# Substitutions in a minibinder against a Pseudomonas TolC family protein

The target was a TolC family protein from Pseudomonas aeruginosa, possibly a single domain of it.

Target sequence: TSRCSKASNAPTRSATPWPALFEGFERTYQVRNALARREASEAELADTEQQVSLEVWSNYQSLSVETRSLARTRELVEQSRQSLEVVQGRYRSGVGSMIELLNALTAYASAEDQHIRALGNWQTSRLRLAASLGRLGFWSLR

Starting minibinder, 63 residues: SLRAAKRIIRPLFENMPDMSPDLAEAFEELMSVLDGSDDDDPEKTERVMEALSNLAAAVEADA

The site was helical, running from a largely hydrophobic surface around M98, L101, L102, L105, Y108 and A109 to charged E112, D113 and R117. The binder faced it with helices 1 and 3. Below, positions up to 63 belong to the binder and higher ones to the target.

All structures and effects on binding were computed, and none was tested experimentally. Each round was built on, and compared with, the best design so far, called the working design.

## Round 1: P42R

P42, in helix 3, rested against target I116. As a result of P42R, predicted affinity decreased, and proline stayed. The variant could not be placed reliably, so no contacts explained the loss, though repulsion from target R117 was plausible.

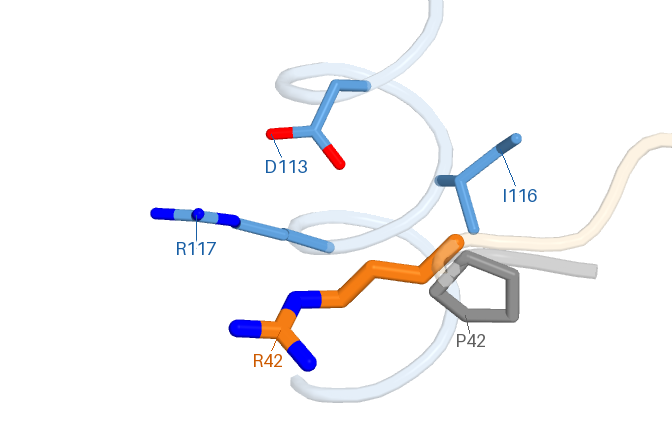
P42R beside target D113, I116 and R117, with the old side chain gray, the new one orange and target residues blue. These views use one predicted model apiece and draw its polar contacts as dashes; only those that persist from model to model count as bonds in the text.

## Round 2: A5L

A5, in helix 1, only grazed target L105. The A5L variant was predicted to lose a great deal of affinity and was dropped. Its binding geometry was uncertain; leucine's shape may have fitted this space poorly.

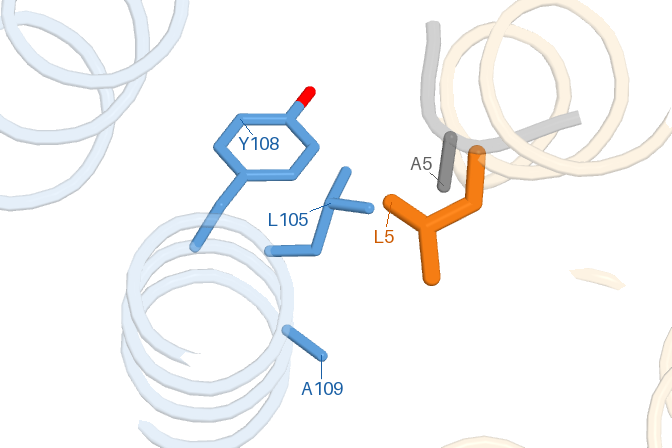
A5L with target L105, Y108 and A109.

## Round 3: T45K

T45, in helix 3, lay against target D113 and hydrogen-bonded to it. Following T45K, modelled binding was sharply reduced, and threonine stayed. No dependable complex emerged. Lysine can pair with aspartate, but may have been too long for such close quarters.

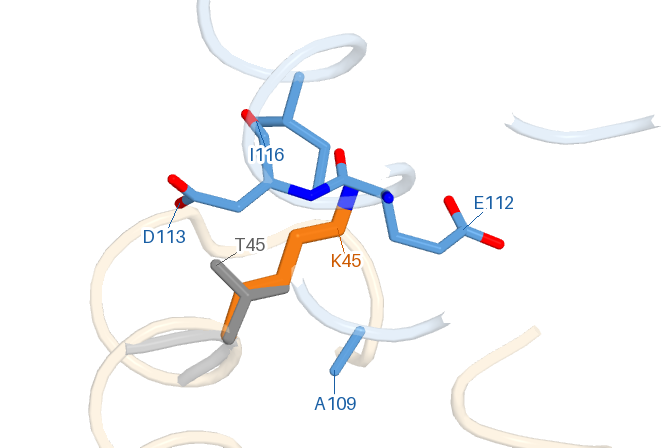
T45K laid onto the earlier design's pose, with target A109, E112, D113 and I116.

## Round 4: L2H

L2, in helix 1, contacted target Y108, A109 and E112. What L2H produced was much weaker predicted binding, so leucine remained. The variant's placement was unresolved, but polar histidine may have been a poor replacement for leucine's hydrophobic surface.

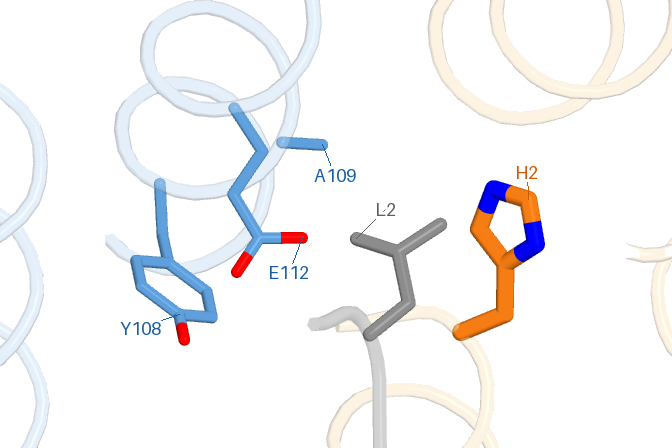
L2H with target Y108, A109 and E112.

## Round 5: A4T+L55A

A4 in helix 1 met target Y108, and L55 in helix 3 met L102. Introducing A4T+L55A decreased the computed affinity, and neither substitution was kept. No reliable arrangement was found. Shortening L55 might have uncovered L102, but the two effects could not be separated.

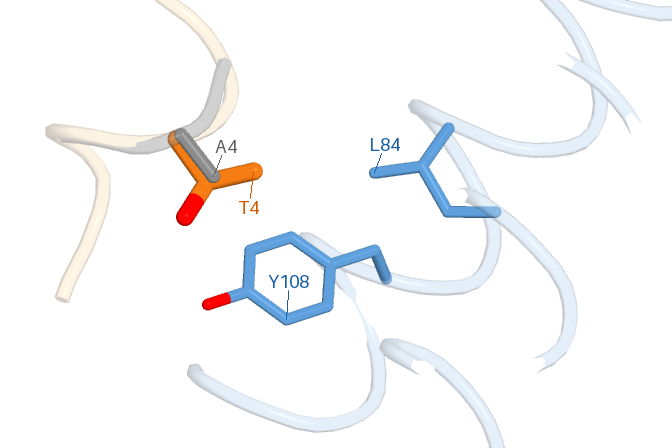
A4T with target L84 and Y108.

## Round 6: A5I

A5 still made only marginal contact with target L105. The predicted call on A5I was enhanced binding, and it became the working design.

I5 nestled against L105, Y108 and A109. Binder F13 gained contact with M98 and V59 with L102, while L2 left Y108, A109 and E112. Since the equally large leucine had fared badly, shape probably mattered: isoleucine branches nearer the backbone and may have put its bulk where there was room.

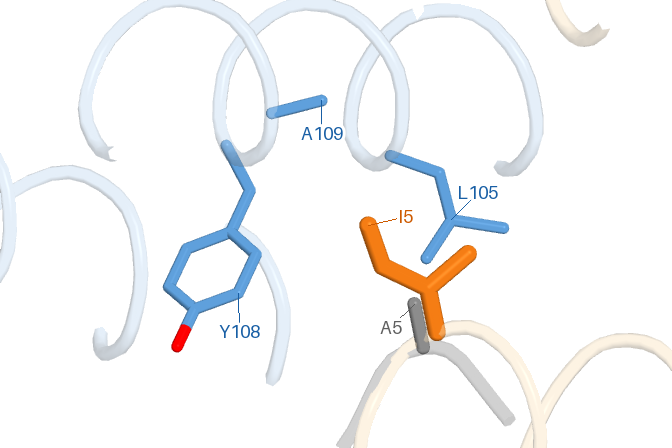
A5I with target L105, Y108 and A109.

## Round 7: S1L+D40F

Both positions lay in loops. The S1 backbone hydrogen-bonded to target Y108 and E112, while D40 brushed I116. As a result of S1L+D40F, expected affinity fell, and the pair was discarded.

L1 lay against Y108, A109 and E112, and F40 against I116. However, I5 lost Y108 and A109, and the hydrogen bonds from positions 1 and 45 disappeared. L1 may have competed with I5, though neither substitution was tried alone.

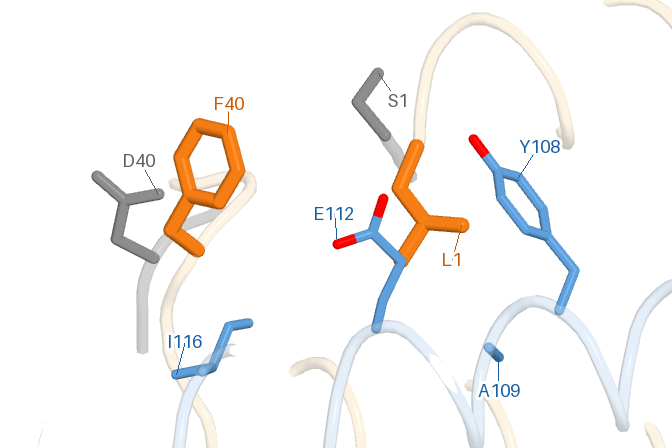
S1L+D40F with target Y108, A109, E112 and I116.

## Round 8: I5L+M49L

I5 covered target L105, Y108 and A109, while M49 in helix 3 spanned A109, S110 and D113. The I5L+M49L variant was predicted to lose affinity and was set aside.

L5 retained only L105, and L49 no longer reached D113. Binder S1 lost its bond to E112, and I8 its contact with L101. This fitted a preference for isoleucine at position 5, although M49L could have contributed.

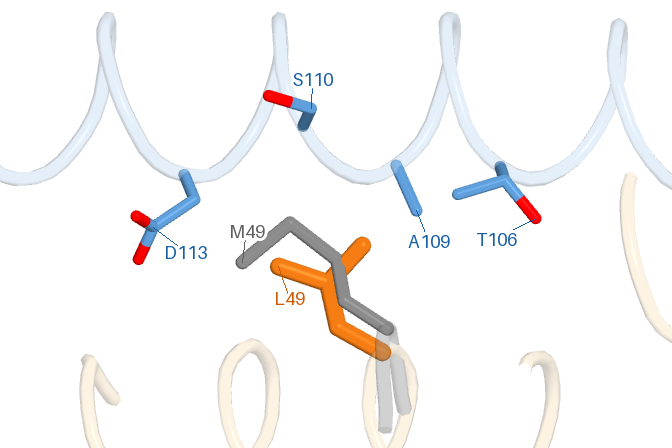
M49L with target T106, A109, S110 and D113.

## Round 9: I9M+L52Q

I9 in helix 1 and L52 in helix 3 both pressed against target L105. Following I9M+L52Q, predicted binding was greatly reduced, and neither was retained. The complex was too uncertain to interpret. Burying polar glutamine beside L105 was a possible cost, but methionine's share was unknown.

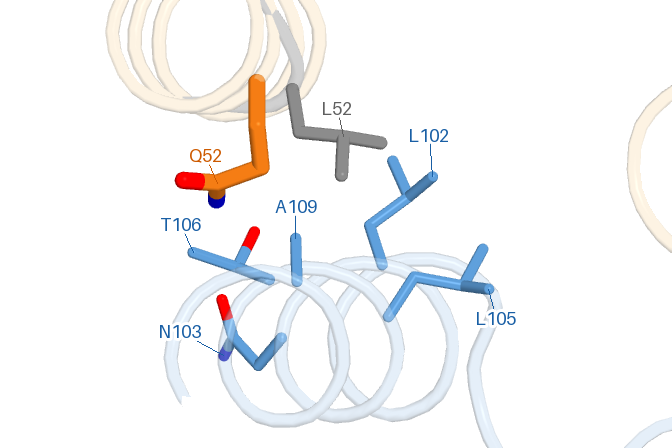
L52Q laid onto the earlier design's pose, with target L102, N103, L105, T106 and A109.

## Round 10: P42S

P42 still sat against target I116. P42S produced tighter modelled binding and joined A5I in the working design. S42 contacted R117 instead. A small, uncharged polar residue perhaps suited this charged end of the site better than rigid proline or long, positive arginine.

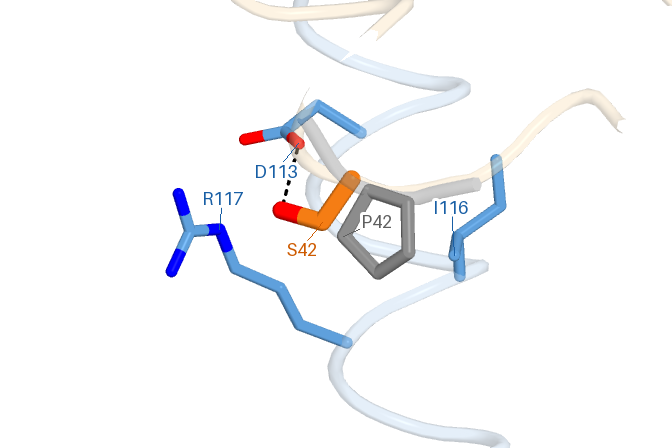
P42S with target D113, I116 and R117.

## Round 11: P11E

P11, in helix 1, had no lasting contact with the target. Introducing P11E left predicted affinity essentially unchanged, and it was not adopted. E11 formed a salt bridge with target R92 and binder M16 met M98, but T45 lost its hydrogen bond to D113. These changes may have offset one another.

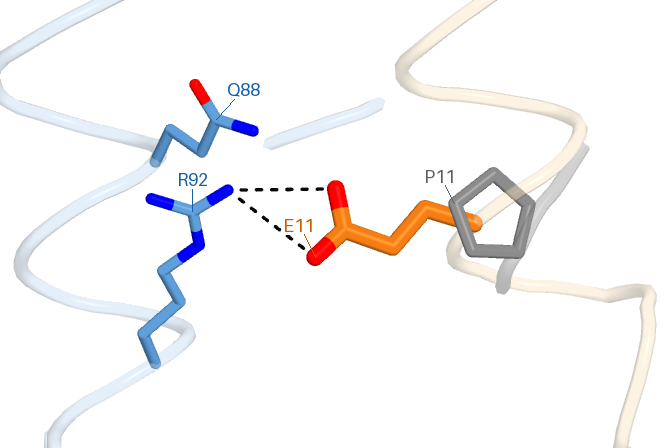
P11E with target Q88 and R92.

## Round 12: V48F

V48, in helix 3, scarcely reached target A109. For V48F, the prediction was severely reduced binding, so valine stayed. No trustworthy bound structure resulted. The aromatic ring may have crowded the interface or the binder's own core.

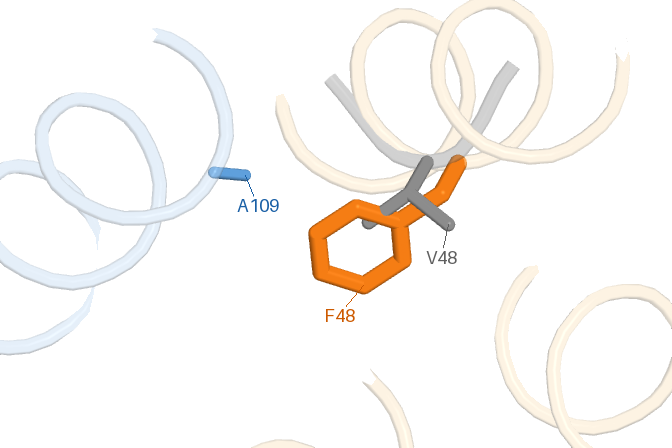
V48F with target A109.

## Round 13: T45V

T45 touched target D113 and hydrogen-bonded to it. With T45V, computed affinity roughly held, and the working design kept threonine. V45 contacted A109 and D113 without the bond, while binder M49 lost D113. Valine resembles threonine in shape, so, taken with T45K, this suggested that compactness mattered more than the hydroxyl.

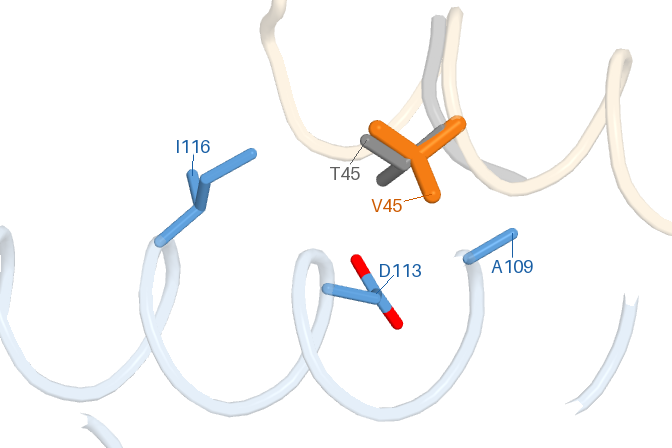
T45V with target A109, D113 and I116.

## Round 14: L52Y

L52 leaned on target L105. The L52Y variant was expected to lose much of its affinity and was rejected. It could not be positioned with confidence. Together with the earlier pair containing L52Q, this suggested little tolerance here for polarity or extra bulk.

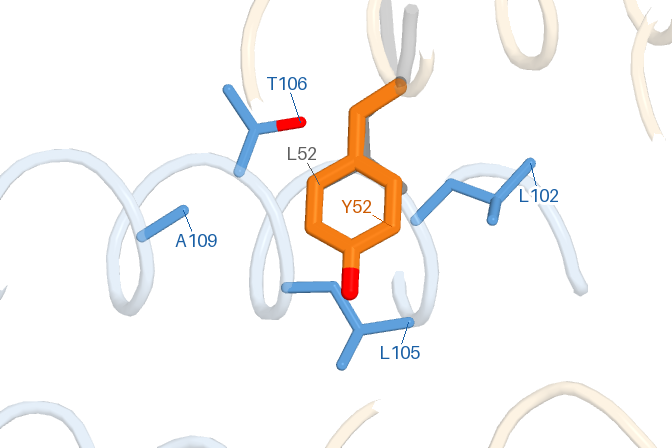
L52Y with target L102, L105, T106 and A109.

## Round 15: L12V

L12, in helix 1, bridged target Y91 and L101. Following L12V, modelled binding was practically unaltered, and leucine was retained. The shorter valine kept Y91 but lost L101. New contacts from binder M16 to M98 and E60 to I99 possibly compensated.

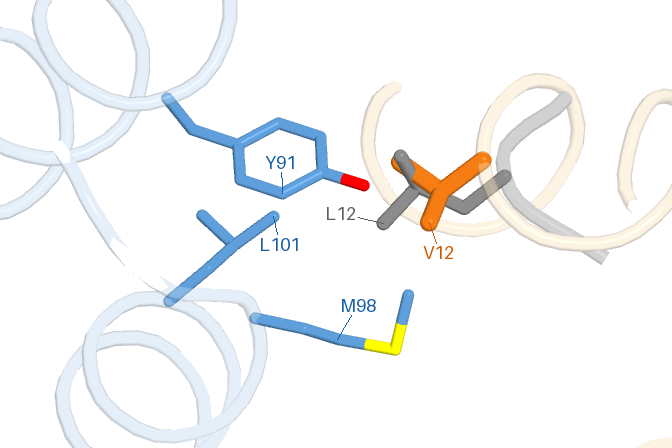
L12V with target Y91, M98 and L101.

## Round 16: I8W

I8, in helix 1, sat among target L84, Q88, L101 and L105. What I8W produced was weaker predicted binding, so isoleucine stayed. W8 kept Q88 and L105 but lost L84 and L101. Its broad, flat ring probably fitted between the leucines less well.

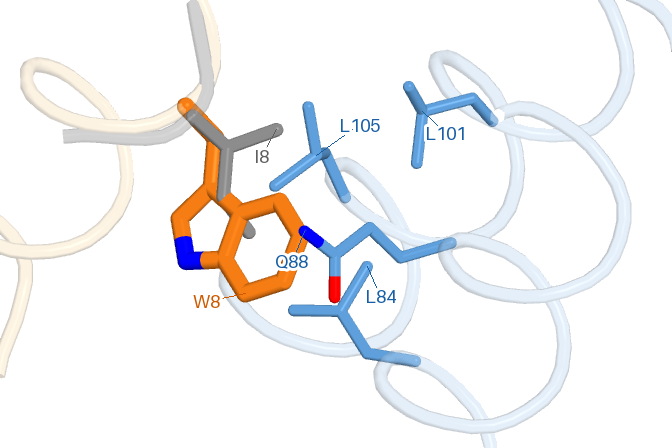
I8W with target L84, Q88, L101 and L105.

## Round 17: A4E+E46Q

A4 by now only skimmed target Y108. E46, in helix 3, formed a salt bridge with R117 but lay close to the similarly negative D113. Introducing A4E+E46Q increased predicted affinity, and both entered the working design.

E4 still hardly touched Y108, whereas Q46 gave up the salt bridge and hydrogen-bonded to D113. Binder T45 gained A109 but lost its bond to D113, and M49 lost contact with D113. Replacing charge repulsion with a hydrogen bond was a plausible explanation, although neither substitution was isolated.

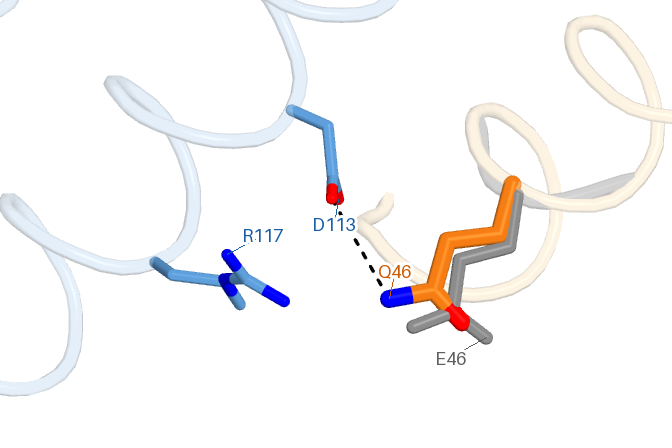
E46Q with target D113 and R117.

## Round 18: P11E+A56K

P11 lacked a steady target partner, and A56 in helix 3 touched L102. The predicted call on P11E+A56K was no appreciable change in binding, and the pair was not carried forward.

E11 again paired with R92, while K56 kept L102 and hydrogen-bonded to N103. Binder L12 gained M98 and E60 gained I99, but F13 lost L102 and R7 approached the likewise positive R92. Gains and costs may have balanced.

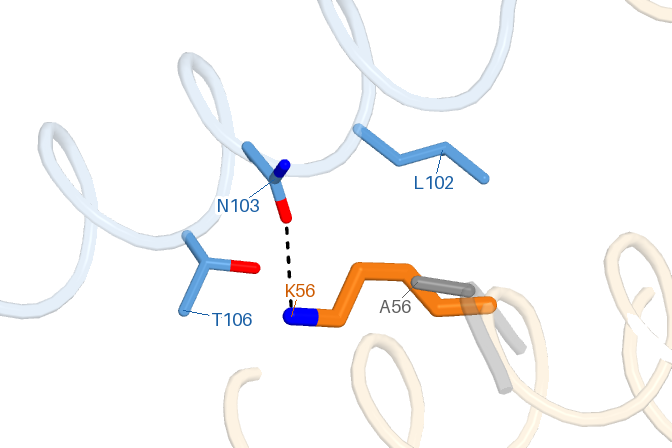
A56K with target L102, N103 and T106.

## Round 19: A56K

A56, resting on target L102, was next changed alone. With A56K, predicted affinity held about level, and alanine stayed.

K56 exchanged L102 for I99 and N103, hydrogen-bonding to the latter. Binder E4 gained Y108 and E60 gained I99, while F13 lost L102 and Q46 lost its bond to D113. Lysine again seemed to redistribute contacts without net benefit.

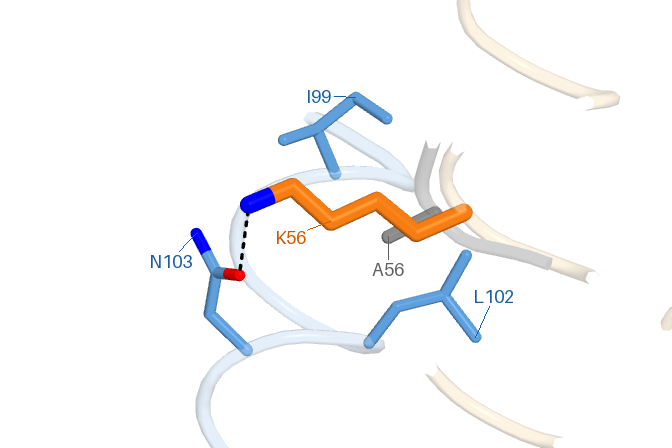
A56K with target I99, L102 and N103.

## What the predictions favored

The best design came from round 17 and carried A4E+A5I+P42S+E46Q. It was predicted to bind far better than the starting design, with a confidently modelled interface.

Final sequence: SLREIKRIIRPLFENMPDMSPDLAEAFEELMSVLDGSDDDDSEKTQRVMEALSNLAAAVEADA

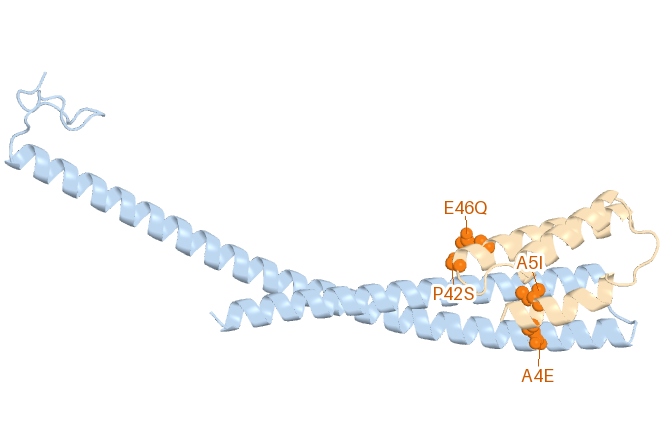
The final complex, with the target pale blue, the binder pale orange and side chains differing from the start as orange spheres.

The predictions favored closely fitting aliphatic side chains around target L105, supplied by binder I5, I8, I9 and L52. Isoleucine outperformed alanine and leucine at position 5. Binder L12, F13, L55, A56 and V59 extended the hydrophobic cover over Y91, M98, I99, L101 and L102, with valine tolerated at 12 and lysine at 56. M49 covered A109 and S110, and the S1 backbone bonded to Y108 and E112.

Near target D113, the predictions favored uncharged residues: small serine at 42, compact threonine or valine at 45, and glutamine at 46, tested only alongside A4E. In the final model, S42 and Q46 both hydrogen-bonded to D113.

Added polar contacts with target R92 or N103 brought no clear predicted gain. The models argued against long positive side chains at binder positions 42 and 45, histidine at 2 in the starting design, and large aromatic rings at 8, 48 and 52.